Target, thiol reductase thioredoxin from Streptococcus iniae: MSIEAIFQAFTPVNMDQMETLLQKEELILFVGRLSCPYCRKFAPKLQQASLSQKKEVYFLDSEDLAYFDDIQAFRHQFGMTTVPALLVKHQGSLDLVCDSSMTLSEIEKRLAI

Starting nanobody (VHH): QVQLQESGGGLVQAGGSLRLSCAASGRTDSINIKAWFRQTPGKEREFVAAIYLTTGKLLYADSVKGRLTISRGNAKNTVSLQMNVLKPDDTAVYYCAALDGLPPSVEAYWGQGTQVTVSS

A model of the two together, with the target as the first chain:
Amino acid sequence: MSIEAIFQAFTPVNMDQMETLLQKEELILFVGRLSCPYCRKFAPKLQQASLSQKKEVYFLDSEDLAYFDDIQAFRHQFGMTTVPALLVKHQGSLDLVCDSSMTLSEIEKRLAI
Amino acid sequence: QVQLQESGGGLVQAGGSLRLSCAASGRTDSINIKAWFRQTPGKEREFVAAIYLTTGKLLYADSVKGRLTISRGNAKNTVSLQMNVLKPDDTAVYYCAALDGLPPSVEAYWGQGTQVTVSS
């Protein structure tokens, strides 16, 4: 499966939808971009974890110029200093990790909640 | 580490044309996108046009499509915005931006802006 196909397997969102998305009780959000080597290392592991844990993963393209200022403000609000960023919300609790070197097992554990 | 200098702004009658230019200096090797944004007082800055330097891909906001054209400039590390059939609604400060796509983040460098004023 090509890297483009892996990114396309996630559910795309934009900043117009983000307030509603953040109100969900359960959320898995990947923030990144196709052009980033670290995101390209991370995305296949995230896709495998999403399939094994049967969880939907939303994708915010950090390079979406139409929403550039909104995305920068959002990332600042949540401390997303680097991409890839994985934001997991479970029962109102938020967990953020910005670490492309996470193993598949570590990612699966975060999604399994 | 990247400096941007806009030029070409000014006062023009509705229906007229202007050509904006943006010169980049400093560490430009990692810049993969050059873009124009604009802002009027009391409003959020809005995207106008972009060029992806490696592919040549062009993007335009719907509000400017067909009237504004981004292109590489004649000088090295220069981009231009040709602005035709200008309307009073195009009045804004126009900012050049250079996006450094180096991992792990997208860094944006901004020029100081150039005023474009379109009179009726």

The site spans target Arg33, the loop at Cys36, the stretch from Ser62 to Arg75, and the Thr81 to Val83 loop. Numbering is sequential along each chain, with no antibody scheme. All structures and effects here come from prediction, and real binding may differ.

At the start, binder Phe37, Leu99, Ala108 and Trp110 surround target Phe68, while binder Phe47 lies against Leu65 and Ala66. Binder Arg45 forms a salt bridge with Asp69, and binder Glu44 sits near the like charge of Asp70. In CDR3, the Gly101 backbone hydrogen-bonds to target Arg33, Pro103 rests on Cys36, Pro37 and Tyr38, and Pro104 on Thr82. Each design is compared with the template, the best design so far, beginning with this one.

Y52F, in CDR2, is predicted to be damaging. Tyr52 only grazes target Glu63 and Leu65, yet with phenylalanine the model cannot place the binder reliably. The missing hydroxyl may matter as a polar partner for Glu63.

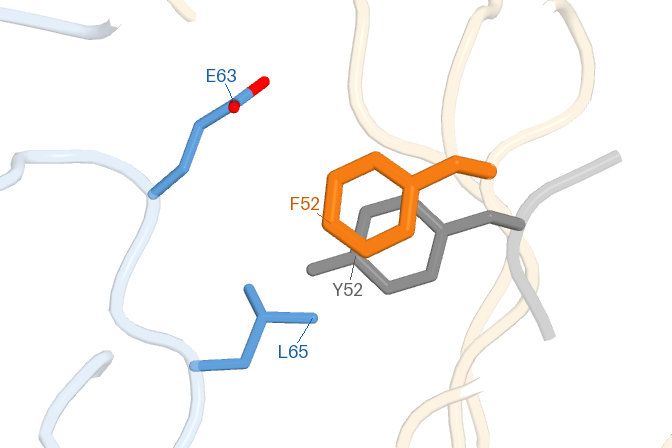
Y52F beside target Glu63 and Leu65, with the old side chain in gray, the new one in orange and target residues in blue. Here and below, any dashes link polar atoms that lie close in one sampled model; only those that persist from model to model count as bonds in the text.

Y52F+L102D is computed to be unfavorable. CDR3 Leu102 brushes target Arg33, so aspartate could offer a complementary charge, but the binding mode is uncertain. Since Y52F has this effect alone, little can be concluded about Asp102.

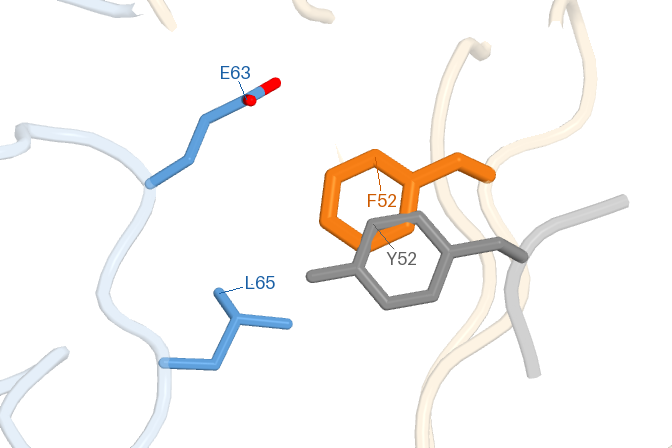
The Y52F mutation of Y52F+L102D, with target Glu63 and Leu65.

For L99R, the prediction is strongly damaging. Leu99 in CDR3 packs against target Phe68, and arginine leaves no dependable complex. Burying a long, charged side chain in this hydrophobic cluster is probably costly.

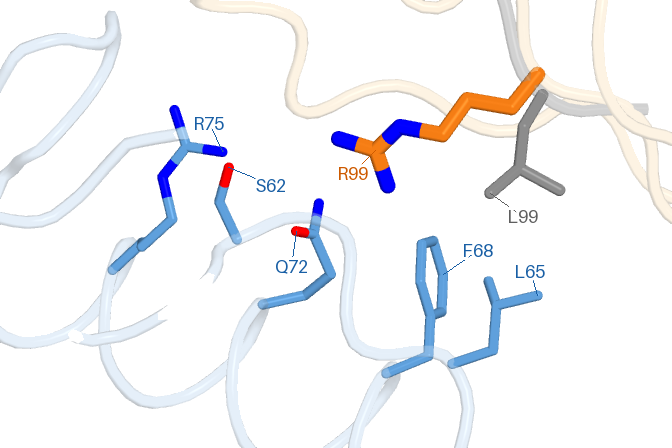
L99R laid onto the template's pose, near target Ser62, Leu65, Phe68, Gln72 and Arg75.

S105E is predicted to be tolerated, with no real change. CDR3 Ser105 has no consistent partner, and glutamate just reaches target Thr81. The added charge probably stays in solvent, and the template keeps serine.

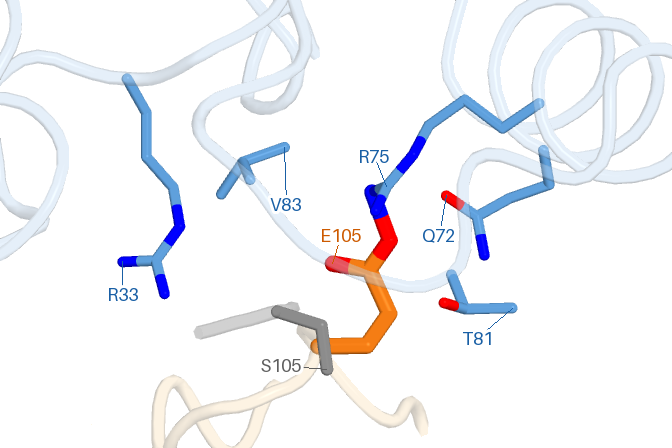
S105E with target Arg33, Gln72, Arg75, Thr81 and Val83.

L99G+L102E+P104D is computed to be highly unfavorable. It replaces the nonpolar side chains facing target Phe68, Arg33 and Thr82, and no clear binding mode remains. Stripping Leu99 from Phe68 is a plausible cause, though the two new acids may contribute.

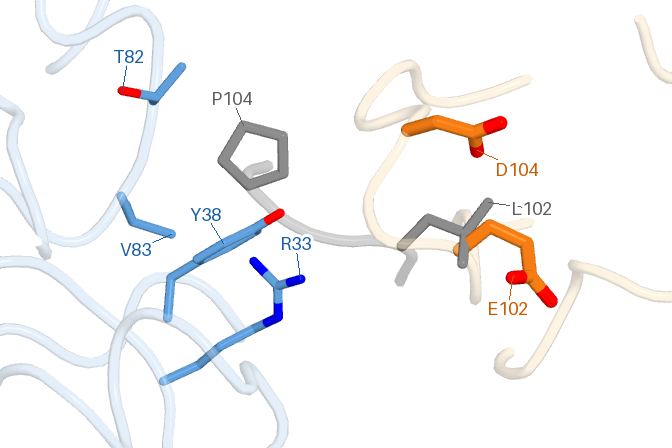
P104D and L102E laid onto the template's pose, with target Arg33, Tyr38, Thr82 and Val83.

G101F is predicted to be strongly advantageous and becomes the template. The backbone hydrogen bond to target Arg33 survives, and the new ring packs against Arg33, Glu63, Leu65 and Phe68, apparently filling space that glycine leaves empty. Elsewhere, binder Tyr52 gains a hydrogen bond to Glu63 and binder Val106 meets Phe68.

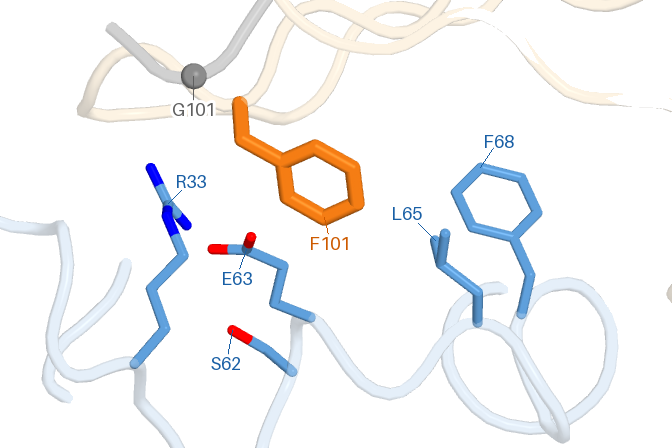
G101F among target Arg33, Ser62, Glu63, Leu65 and Phe68.

With I33L+F101Y, the computed result is highly unfavorable. Binder Ile33, in CDR1, lightly touches target Glu63 and Leu65, while Phe101 is nestled against both. The variant cannot be placed with confidence. An extra hydroxyl may fit poorly around the ring, but the reshaped CDR1 side chain could also be responsible.

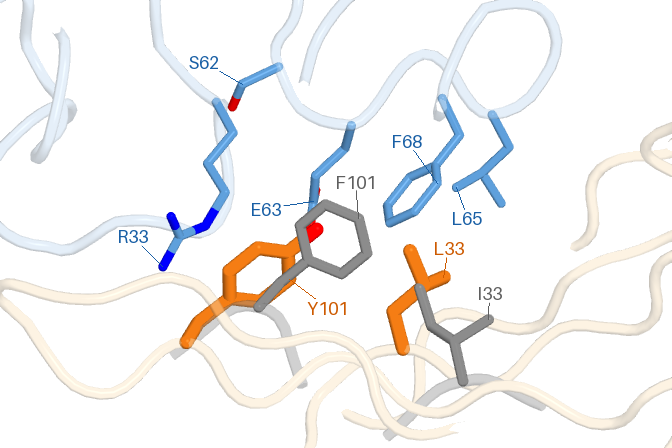
F101Y and I33L with target Arg33, Ser62, Glu63, Leu65 and Phe68.

L99M is predicted to be damaging. Methionine keeps the contact with target Phe68 and adds Leu65, so the contacts do not explain the decline. Leucine's shape may simply fit better than a flexible, unbranched chain.

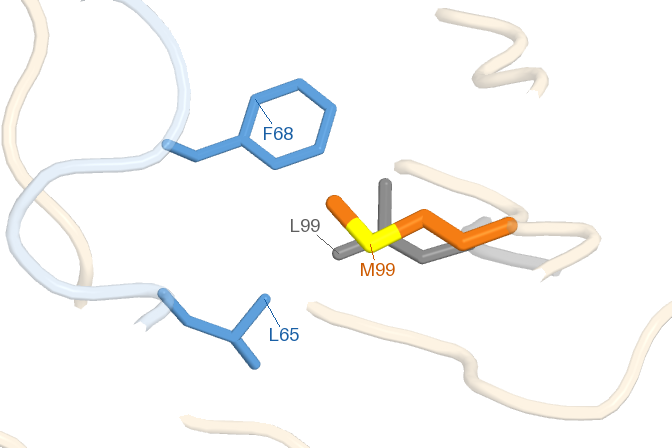
L99M next to target Leu65 and Phe68.

F101W+V106M+A108F comes out as severely damaging in the prediction. All three CDR3 positions touch target Phe68 in the template, and all three grow. The model finds no reliable arrangement, which suggests overcrowding without singling out any one mutation.

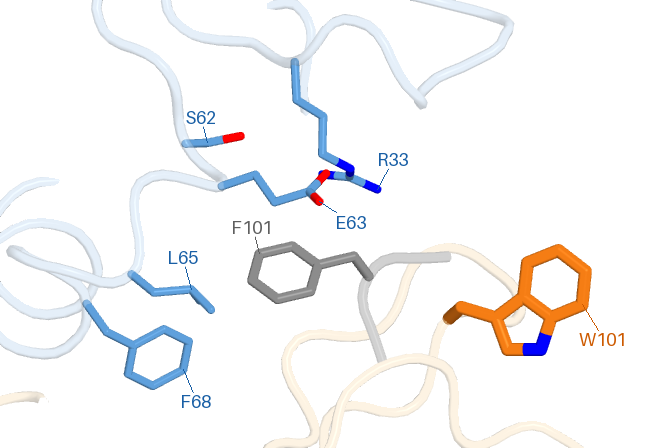
The F101W mutation laid onto the template's pose, with target Arg33, Ser62, Glu63, Leu65 and Phe68.

L102D+P104G is computed to be favorable, and both mutations join the template. Asp102 hydrogen-bonds to target Arg33 through its backbone, where leucine made only a glancing contact. Gly104 gives up proline's packing on Thr82, but its backbone bonds to Arg75 and to the backbone of Val83. Removing proline frees an amide NH and loosens the loop, which may allow this fit, although neither mutation is tested alone.

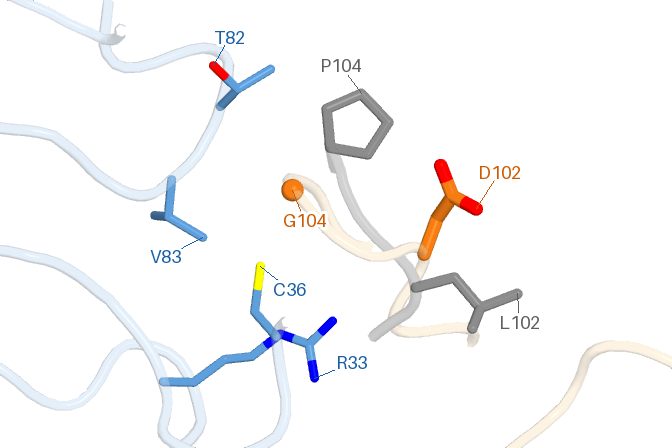
P104G and L102D with target Arg33, Cys36, Thr82 and Val83.

The prediction for A50L is strongly damaging. Ala50 in CDR2 sits at the edge of contact with target Leu65, and leucine leaves the binder's position unresolved. There is probably too little room here for the larger side chain.

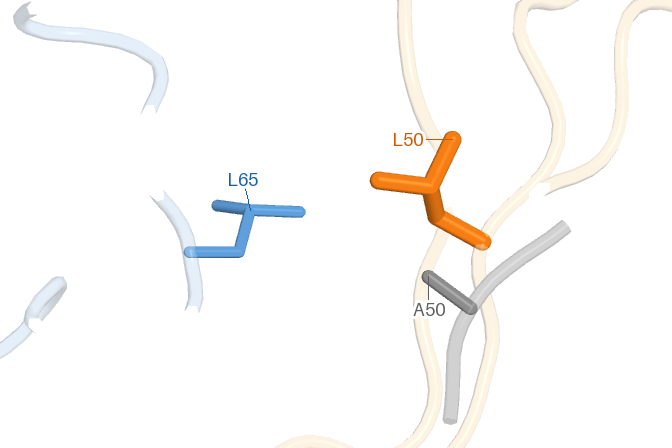
A50L beside target Leu65.

F101V+V106Y is computed to be very unfavorable. Tyr106 reaches beyond target Phe68 to Ser62, Ile71, Gln72 and Arg75, hydrogen-bonding with Ser62 and Gln72. Val101 keeps its backbone bond to Arg33 but packs only on Glu63. The binder also loses the backbone bonds from Pro103 to Arg33 and Gly104 to Val83, and the Trp110 contact with Phe68. The gains at one position seem to be outweighed by losses across the interface.

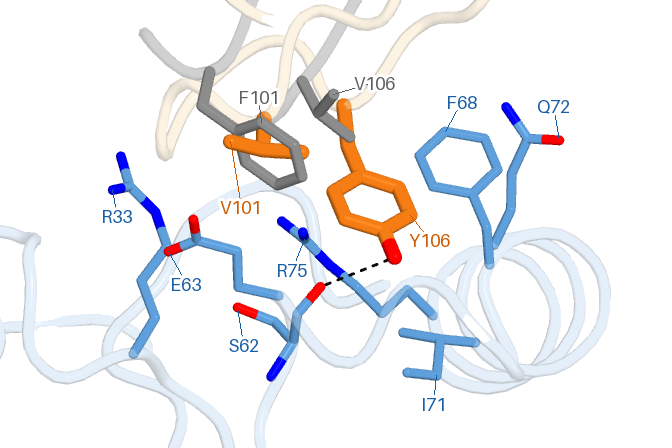
V106Y and F101V with target Arg33, Ser62, Glu63, Phe68, Ile71, Gln72 and Arg75.

S30G+T54S+P103G is predicted to be advantageous, and the template takes all three mutations. Positions 30 in CDR1 and 54 in CDR2 make no lasting target contact before or after. Gly103 retains the backbone bond to target Arg33 and drops proline's packing on Tyr38. A more pliable CDR3 may help, but the contacts show no clear cause and the credit cannot be divided.

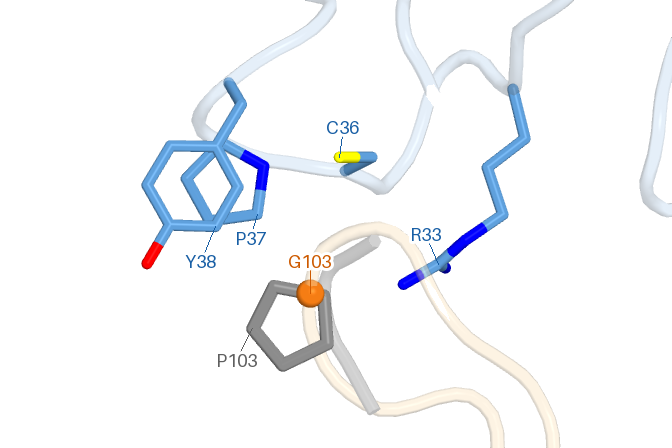
The P103G mutation with target Arg33, Cys36, Pro37 and Tyr38.

G104L is computed to be highly unfavorable. Leucine packs on target Tyr38 and Thr82 and keeps the backbone bond with Val83, but the bond to Arg75 disappears, as does the packing of binder Ile33 on Leu65. A side chain here likely shifts the loop out of the position that glycine allows.

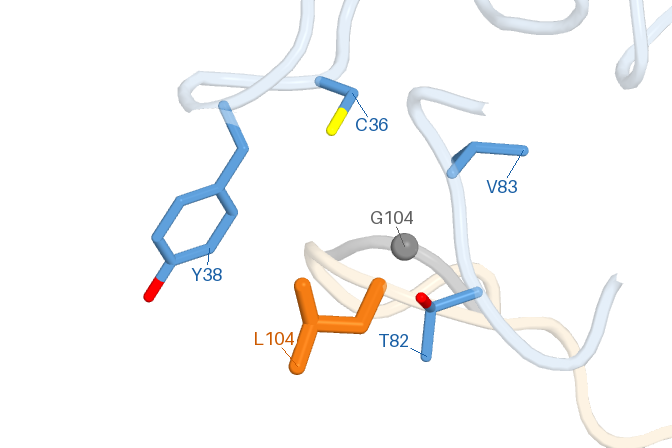
G104L with target Cys36, Tyr38, Thr82 and Val83.

For I33V+L99I, the predicted effect is damaging. The shorter Val33 largely withdraws from target Leu65, while Ile99 still meets Phe68. Binder Phe101 regains its backbone bond to Arg33 and its contact with Phe68, without offsetting the decline. Weaker cover of Leu65 or the altered branching at 99 could be the reason.

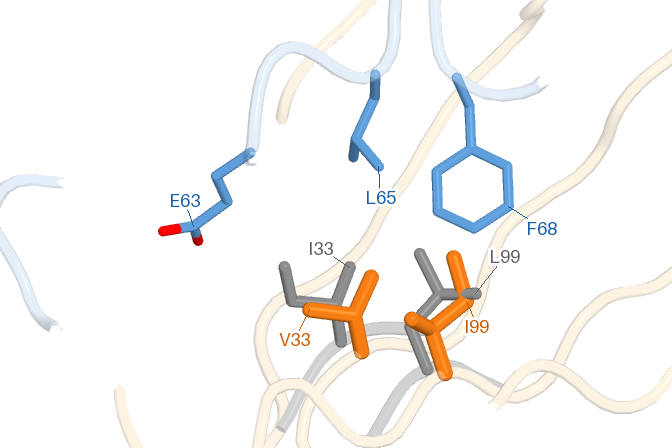
L99I and I33V with target Glu63, Leu65 and Phe68.

D102Y+S105G is predicted to be tolerated, leaving the template as it is. Asp102 now only skims target Arg33, and tyrosine does the same. Position 105 trades faint contacts with Thr81 and Thr82 for faint ones with Arg33 and Arg75, and binder Phe101 picks up Phe68. The negative charge at 102 thus appears dispensable.

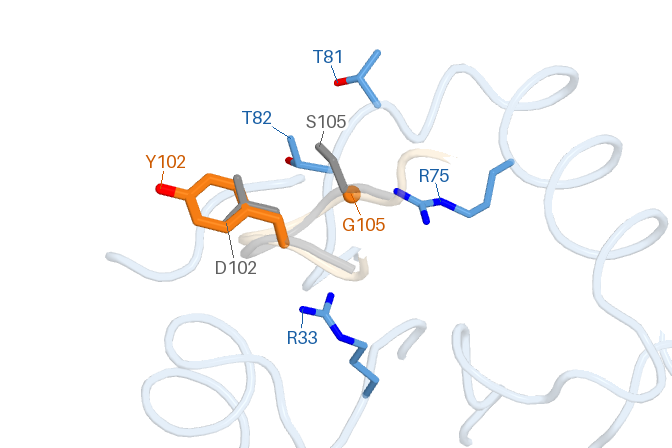
S105G and D102Y with target Arg33, Arg75, Thr81 and Thr82.

D100E is computed to be neutral and is not carried forward. Neither acid at this CDR3 position holds a contact with the target. Binder Phe101 loses its packing on Leu65, at no evident overall cost.

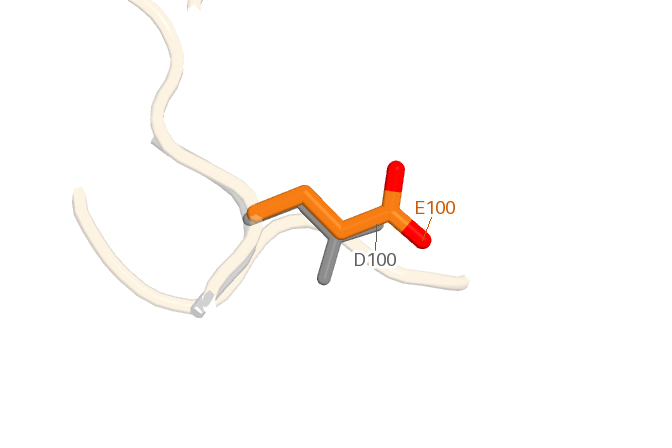
D100E, with no target residue close enough to be drawn.

The best design overall carries S30G+T54S+G101F+L102D+P103G+P104G. It is predicted to be far better than the start, with a confidently modelled interface.

Final sequence: QVQLQESGGGLVQAGGSLRLSCAASGRTDGINIKAWFRQTPGKEREFVAAIYLSTGKLLYADSVKGRLTISRGNAKNTVSLQMNVLKPDDTAVYYCAALDFDGGSVEAYWGQGTQVTVSS

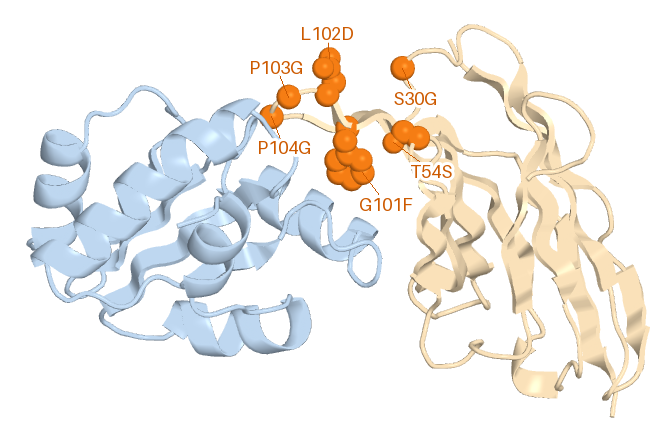
The final complex, with the target in pale blue, the binder in pale orange and side chains that differ from the start as orange spheres.

The predictions favor a close hydrophobic fit around target Phe68 and Leu65. Binder Phe37, Leu99, Val106, Ala108 and Trp110 enclose Phe68, while Ile33, Phe47 and Phe101 cover Leu65. Phenylalanine at 101, which also lies against Arg33 and Glu63, gives the clearest single gain, and leucine is the preferred residue of those tried at 99.

The favored polar contacts run from binder Tyr52 to Glu63, from Arg45 to Asp69, and from the CDR3 backbone to Arg33, Arg75 and Val83. Glycines at 103 and 104 supply those backbone bonds, with the stronger evidence for glycine at 104. Binder positions 100, 102 and 105 appear permissive.

The predictions argue against a positive charge at 99, bulk at 50 or 104, removing the Tyr52 hydroxyl, and enlarging several side chains around Phe68 together. Added packing is not enough when it costs the loop its backbone hydrogen bonds.